# Side-chain replacements in a minibinder against a Fis family regulator

The binder covered a surface made of an exposed β-strand, the face of the helix beside it, and a small patch near the C-terminus of the target, a Fis family transcriptional regulator from Gammaproteobacteria.

Target sequence: MRKTDKKTENQLRVILTDVCNHALETYPGFQWLTHQVNYSSFPDSLRIVCVFDIRENLSHFLAEQGKPALDTLIHQKLNAAGIRLKKPASQIHYDTEESCALENNGQWAERLR

Starting binder, 64 residues: QEEEENKLRMVTLIVRGFDDDGRPWEPYIYRRLRRRDLEEYIEEVRRAFSGRFRLQIDYEFSEQ

Predicted complex (target, then binder):
Amino acid sequence: MRKTDKKTENQLRVILTDVCNHALETYPGFQWLTHQVNYSSFPDSLRIVCVFDIRENLSHFLAEQGKPALDTLIHQKLNAAGIRLKKPASQIHYDTEESCALENNGQWAERLR
Amino acid sequence: QEEEENKLRMVTLIVRGFDDDGRPWEPYIYRRLRRRDLEEYIEEVRRAFSGRFRLQIDYEFSEQ
Repeated sequence: MRKTDKKTENQLRVILTDVCNHALETYPGFQWLTHQVNYSSFPDSLRIVCVFDIRENLSHFLAEQGKPALDTLIHQKLNAAGIRLKKPASQIHYDTEESCALENNGQWAERLR
Repeated sequence: QEEEENKLRMVTLIVRGFDDDGRPWEPYIYRRLRRRDLEEYIEEVRRAFSGRFRLQIDYEFSEQ
């Protein structure tokens, strides 16, 4: 990992911790988030996954325009740090613990490939 | 000898995954939970990612 990648990693950690705390206070059923990145093709490779507990709560979030709101918040915070996503709507994903349990036996490593 | 009061405090958990087999991604997990639930949740994470990543697990008490 290059030193510039380490700096970017630290920026993402600060930003995404802030996003996680906001989402926990704002959206019922929100549990955690994760990101994955290949620094050889950053920022296009950045993938963010926001995880809710059950499908019902995610459905409510989506029905109340939660995705545009949270995608915009994440995009704005990344932009403020100089990280410009070309396609934020396709780089930010939403999932549930329930779906991982049913589809992958709770194995997030498989599901997040 | 953790105080009972600390068990009710919120923590922010940060889990880093290191892929030893050439995968291009390094997952970061960000979660907030009560300190008393931390060990059980860490066990769940280890099961969910077991055998695929080397995990580094850190936490800090959240400011309130």

All structures and outcomes described here were predicted by computation, and none was checked in an experiment.

In the starting model, the binder's third strand paired with the target strand, with binder Tyr28 and Tyr30 making backbone hydrogen bonds to target His35 and Leu33. Binder Ala48 and Phe49, in the second helix, met the C-terminal patch around target Trp108. Each mutant was built on the current lead, meaning the best design up to that point, and compared with it.

## 1. Tyr30→His

Tyr30→His, in the binder's third strand, was expected to make little difference, so the starting design remained the lead. The tyrosine had lain against target Arg13, Leu16, Thr17, Cys20, Leu33 and His35, whereas histidine reached only Cys20 and Leu24. The binder shifted, losing its polar links to target Glu9, while binder Glu26 gained backbone hydrogen bonds to target Thr34 and His35. This alternative arrangement may have made up for the losses.

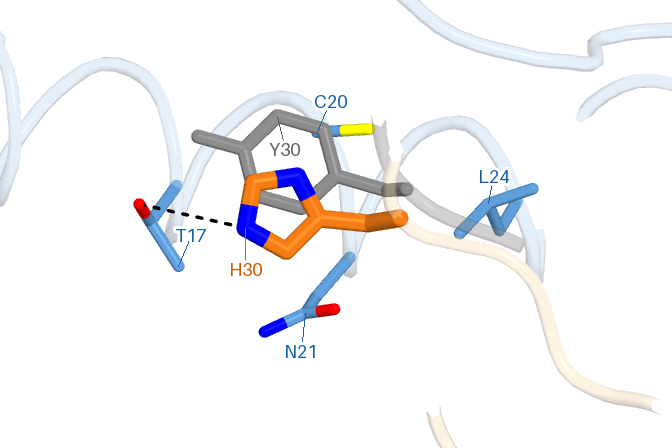
Tyr30→His with the old binder laid onto the new pose, showing the old side chain in gray, the new one in orange, and target Thr17, Cys20, Asn21 and Leu24 in blue. Here and below, any dashes link polar atoms that lie close in one sampled model; the text counts only contacts that most of the models share.

## 2. Ala48→Val

In the second helix, Ala48→Val was expected to hurt and was dropped. The alanine's backbone had hydrogen-bonded to that of target Trp108, and the mutant could not be placed reliably on the target. Valine branches close to the backbone and is less suited to helices, so it may have disturbed this close approach.

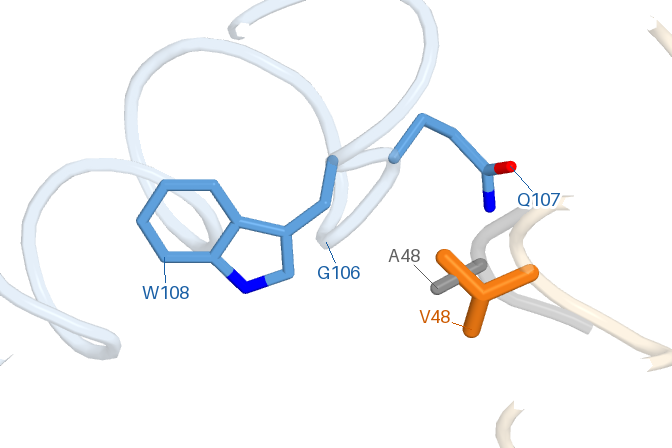
Ala48→Val beside target Gly106, Gln107 and Trp108.

## 3. Glu44→Lys

Glu44→Lys, in the same helix, was expected to help, and this mutant became the current lead. Neither side chain touched the target consistently, so the contacts did not explain the gain. A longer-range effect of reversing the charge was one possibility.

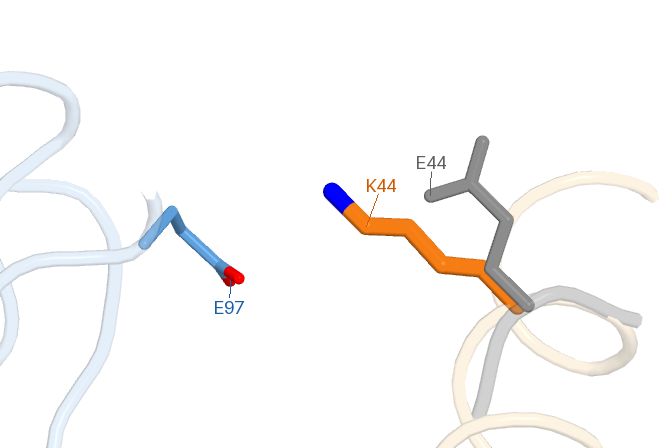
Glu44→Lys with target Glu97.

## 4. Pro24→Arg

The prediction for Pro24→Arg, in the second strand, was that it would hurt, and proline stayed. Its ring had rested against target Asn38, while arginine formed a salt bridge with target Asp5 instead. An exposed ion pair often contributes little, and this one perhaps failed to repay the loss of proline's contact and backbone rigidity.

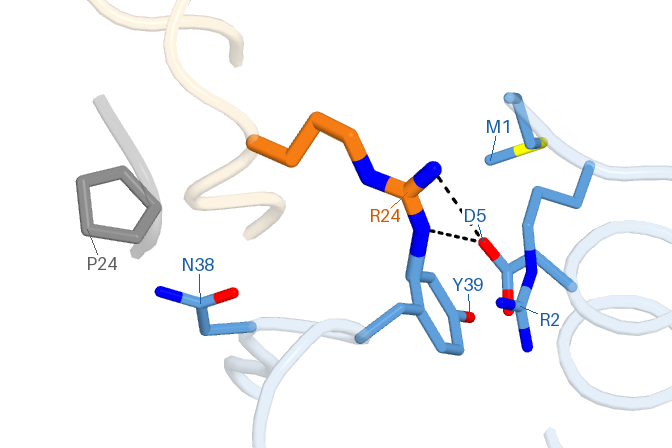
Pro24→Arg with target Met1, Arg2, Asp5, Asn38 and Tyr39.

## 5. Trp25→Val

One position along, Trp25→Val was expected to hurt badly and was discarded. Tryptophan had leaned on target Gln36, at the end of the exposed strand, and with valine no dependable binding geometry emerged. The small side chain probably could not supply the reach and broad surface of the indole ring.

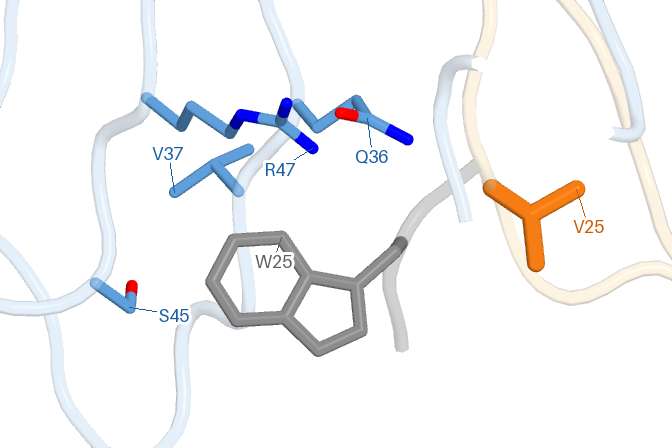
Tryptophan's replacement in Trp25→Val, laid onto the earlier design's pose, with target Gln36, Val37, Ser45 and Arg47.

## 6. Tyr28→Glu

Tyr28→Glu was expected to hurt severely, leaving the current lead in place. This third-strand tyrosine had contacted target Glu9 and His35, with backbone-mediated hydrogen bonds to Thr34 and His35. The mutant's position on the target was uncertain. Losing the ring was a likely cause, possibly compounded by placing a negative charge near target Glu9.

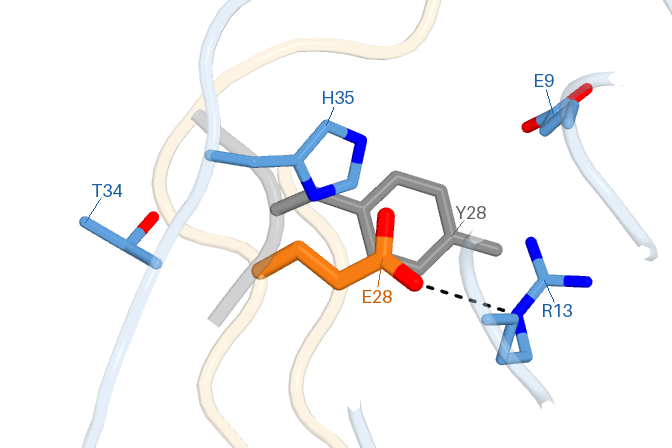
Tyr28→Glu with target Glu9, Arg13, Thr34 and His35.

## 7. Arg31→Val

Arg31→Val, further along the third strand, was expected to help greatly and joined Lys44 in the current lead. Arginine had hydrogen-bonded to target Gln31 and lain against Trp32, and valine kept only the Trp32 contact.

The binder's first strand also changed its contacts. Met10 gained target Thr17, Cys20 and Asn21, while Thr12 lost target Thr17, Ile14 lost target Arg13, and Arg16 lost its salt bridge to target Glu9. A compact, strand-favoring side chain may have let the sheet settle better against the target helix, outweighing the lost polar bonds.

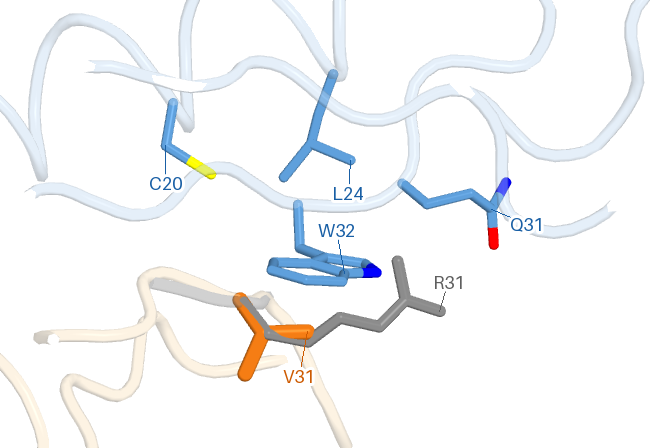
Arg31→Val with target Cys20, Leu24, Gln31 and Trp32.

## 8. Phe53→Ala

The loop replacement Phe53→Ala was expected to help and was carried forward with Val31 and Lys44. Although phenylalanine had touched target Ala109 in the starting design, it had no consistent partner by this stage, and neither did alanine. Elsewhere, binder Trp25 gained a hydrogen bond to target Gln36 as binder Pro27 lost contact with that residue. Any benefit therefore appeared to be indirect.

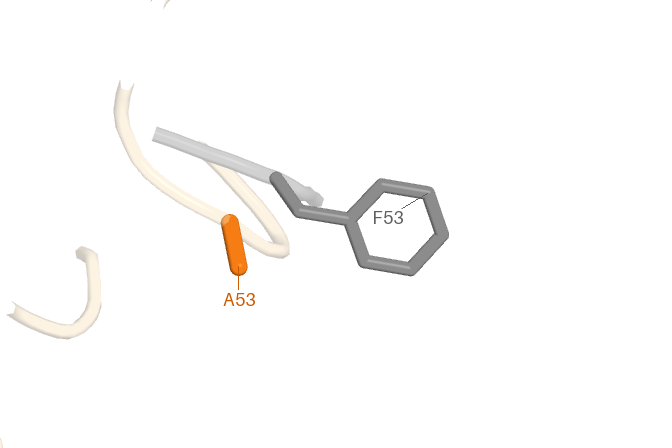
Phe53→Ala, with no target residue close enough to be drawn.

## 9. Ile29→Met

Despite keeping the position hydrophobic, Ile29→Met was expected to hurt considerably and was set aside. The third-strand isoleucine had sat against target Trp32, and the methionine mutant had no trustworthy placement. Isoleucine's branched shape favors a strand and presents a firm surface, which the more flexible methionine may have been unable to reproduce.

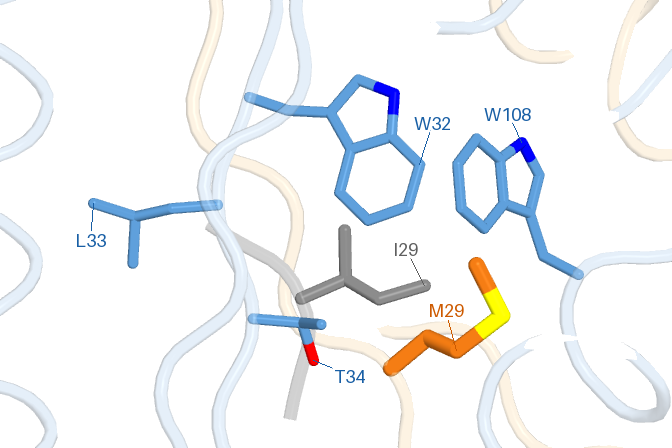
Ile29→Met with target Trp32, Leu33, Thr34 and Trp108.

## 10. Tyr28→Ile

Tyr28→Ile was expected to hurt a great deal, so tyrosine was retained. In the current lead it hydrogen-bonded to target Glu9 as well as pairing with the target strand, but isoleucine only grazed His35. The binder moved, separating its Met10 from target Thr17 and Asn21 and breaking the salt bridge between its Asp20 and target Arg113. Taken with the glutamate result, this suggested a need for tyrosine's ring, and perhaps its hydroxyl, that hydrophobicity alone could not meet.

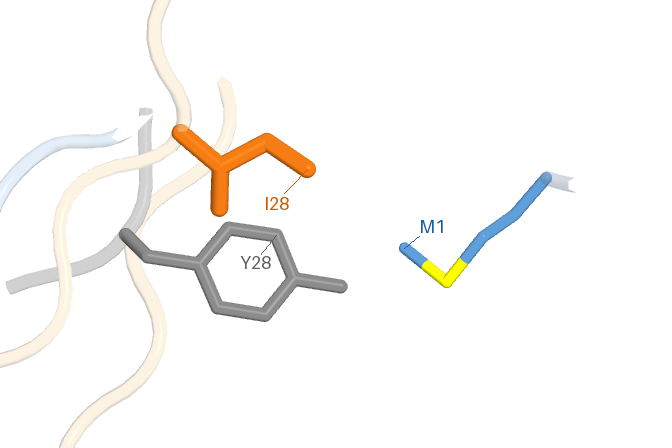
Tyr28→Ile with the old binder laid onto the new pose, shown with target Met1.

## 11. Tyr30→Arg

Tyr30→Arg was expected to hurt and did not displace the current lead. Arginine preserved much of the tyrosine's role, touching target Leu16, Thr17, Cys20 and Leu33 and keeping the hydrogen bonds to Leu33 and His35. It no longer lay against Arg13 or His35, however. A flexible cation probably suited this largely nonpolar site near target Arg13 less well than a ring did. Histidine had been tolerated, though in an earlier design and a different pose.

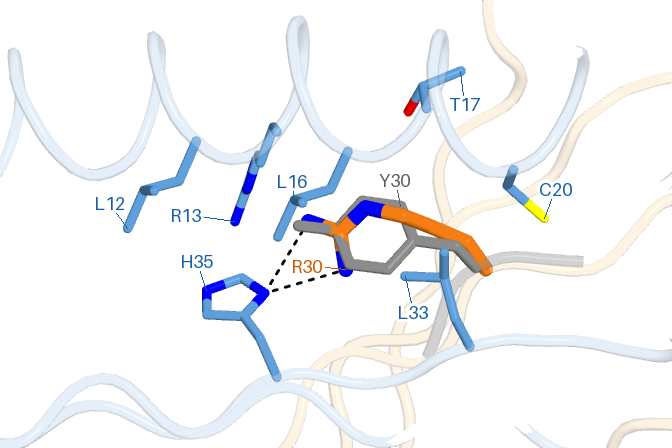
Tyr30→Arg with target Leu12, Arg13, Leu16, Thr17, Cys20, Leu33 and His35.

## 12. Val31→Glu

With Val31→Glu, the change was expected to hurt sharply, and valine stayed. Where valine had rested on target Trp32, glutamate left the complex without a well-defined arrangement. Like the original arginine, it was longer than valine and charged, and either property might have been unwelcome beside the indole.

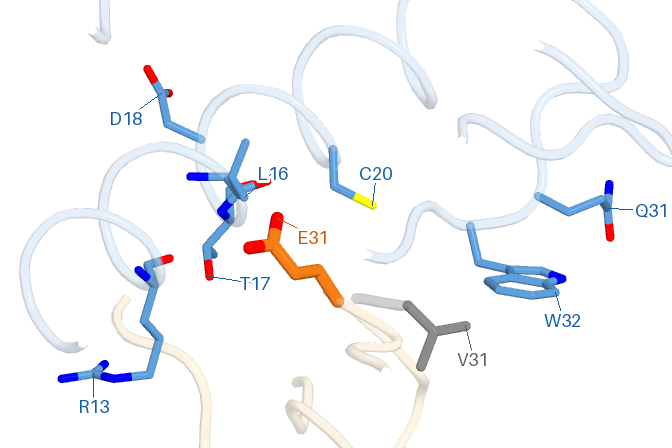
Val31→Glu laid onto the earlier design's pose, with target residues including Cys20, Gln31 and Trp32.

## 13. Ser62→Met

Near the binder's C-terminus, Ser62→Met was expected to neither help nor hurt appreciably, and it was not adopted. Serine had only brushed target Thr17, while methionine lay against both Arg13 and Thr17. The added contact may have been too exposed, or the tail too mobile, for it to matter.

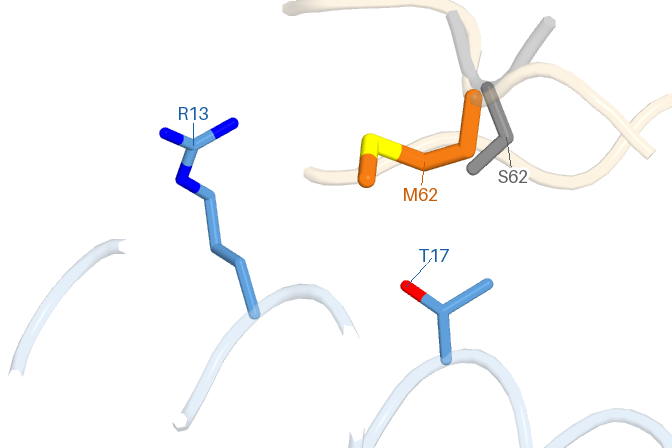
Ser62→Met with target Arg13 and Thr17.

## 14. Arg32→Met

Arg32→Met, in the third strand, was expected to hurt heavily and was rejected. Arginine had hydrogen-bonded to target Asn21, lain along Leu24 and formed a salt bridge with Glu25. No reliable complex was obtained with methionine. It could imitate the nonpolar stem but not the charged tip, which suggested that those polar interactions helped to locate the binder on the helix.

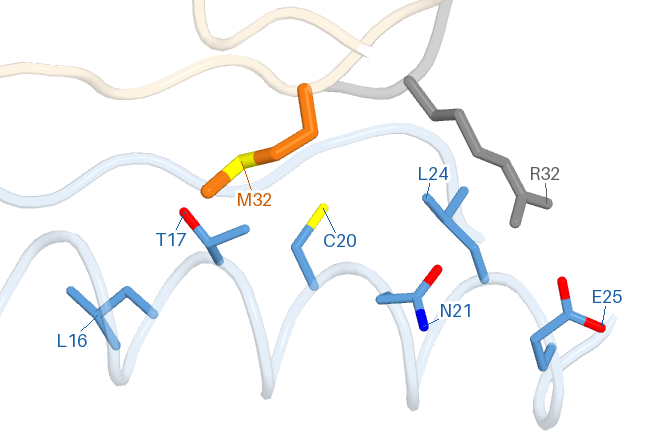
Arg32→Met laid onto the earlier design's pose, with target residues including Asn21, Leu24 and Glu25.

## 15. Thr12→Val

Essentially no change was expected from Thr12→Val, so the first strand kept its threonine. That residue had rested against target Arg13, which valine touched only lightly. The two side chains are similar in shape, and threonine's hydroxyl made no hydrogen bond to the target, so little seemed to depend on the difference.

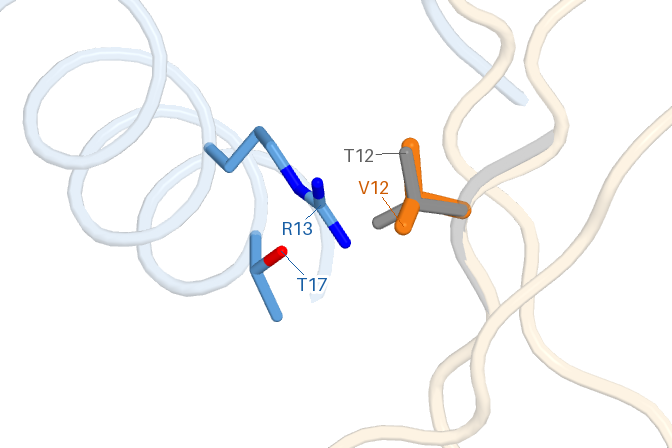
Thr12→Val with target Arg13 and Thr17.

## 16. Val31→Ile

Val31→Ile added just one carbon, yet it was expected to hurt greatly and was not kept. Isoleucine still contacted target Trp32, but binder Met10 lost target Thr17, Cys20 and Asn21. Meanwhile, binder Thr12, Ile14 and Arg16 regained the contacts they had made when position 31 was arginine. Since isoleucine is also branched and nonpolar, valine's advantage over all the alternatives tried most plausibly involved its small size.

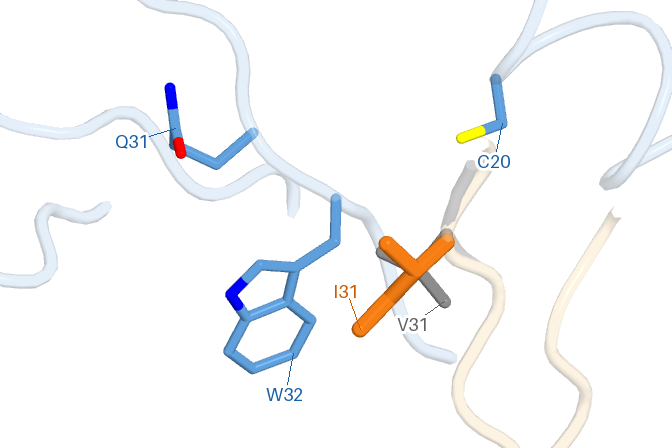
Val31→Ile with target Cys20, Gln31 and Trp32.

## What the predictions favored at this surface

The best design overall was mutant 8, carrying Arg31→Val/Glu44→Lys/Phe53→Ala. It was expected to be far better than the starting binder, and its interface was modelled with confidence.

Final sequence: QEEEENKLRMVTLIVRGFDDDGRPWEPYIYVRLRRRDLEEYIEKVRRAFSGRARLQIDYEFSEQ

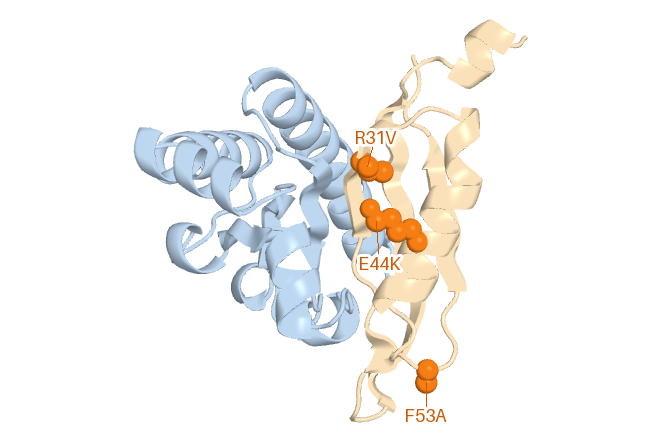
The whole final complex, with the target in pale blue, the binder in pale orange, and the side chains that differ from the start as orange spheres.

The predictions favored a binder whose third strand paired with target Leu33 to His35 and carried well-matched side chains. On the binder, that meant tyrosine at 28 against target Glu9 and His35, and a ring at 30 between the target's helix and strand. It also meant isoleucine at 29 and a small valine at 31 against target Trp32, and arginine at 32 reaching target Asn21 and Glu25.

Around that strand, the preferred binder residues were Pro24, a large Trp25 at target Gln36, and a small Ala48 at target Trp108. Binder Met10 on the target helix and Phe49 against target Trp108, Ala109 and Leu112 also contributed contacts, although neither was varied. Binder Lys44 and Ala53 were favored without steady contacts of their own, while positions 12 and 62 tolerated the replacements tried.

The predictions argued against removing the rings at binder positions 25 and 28, putting arginine at 30, enlarging 31 or 48, using a flexible methionine at 29, or losing the charge at 32. They also gave no reason to pursue extra peripheral contacts for their own sake, since neither a new salt bridge at 24 nor added nonpolar contact at 62 improved the design.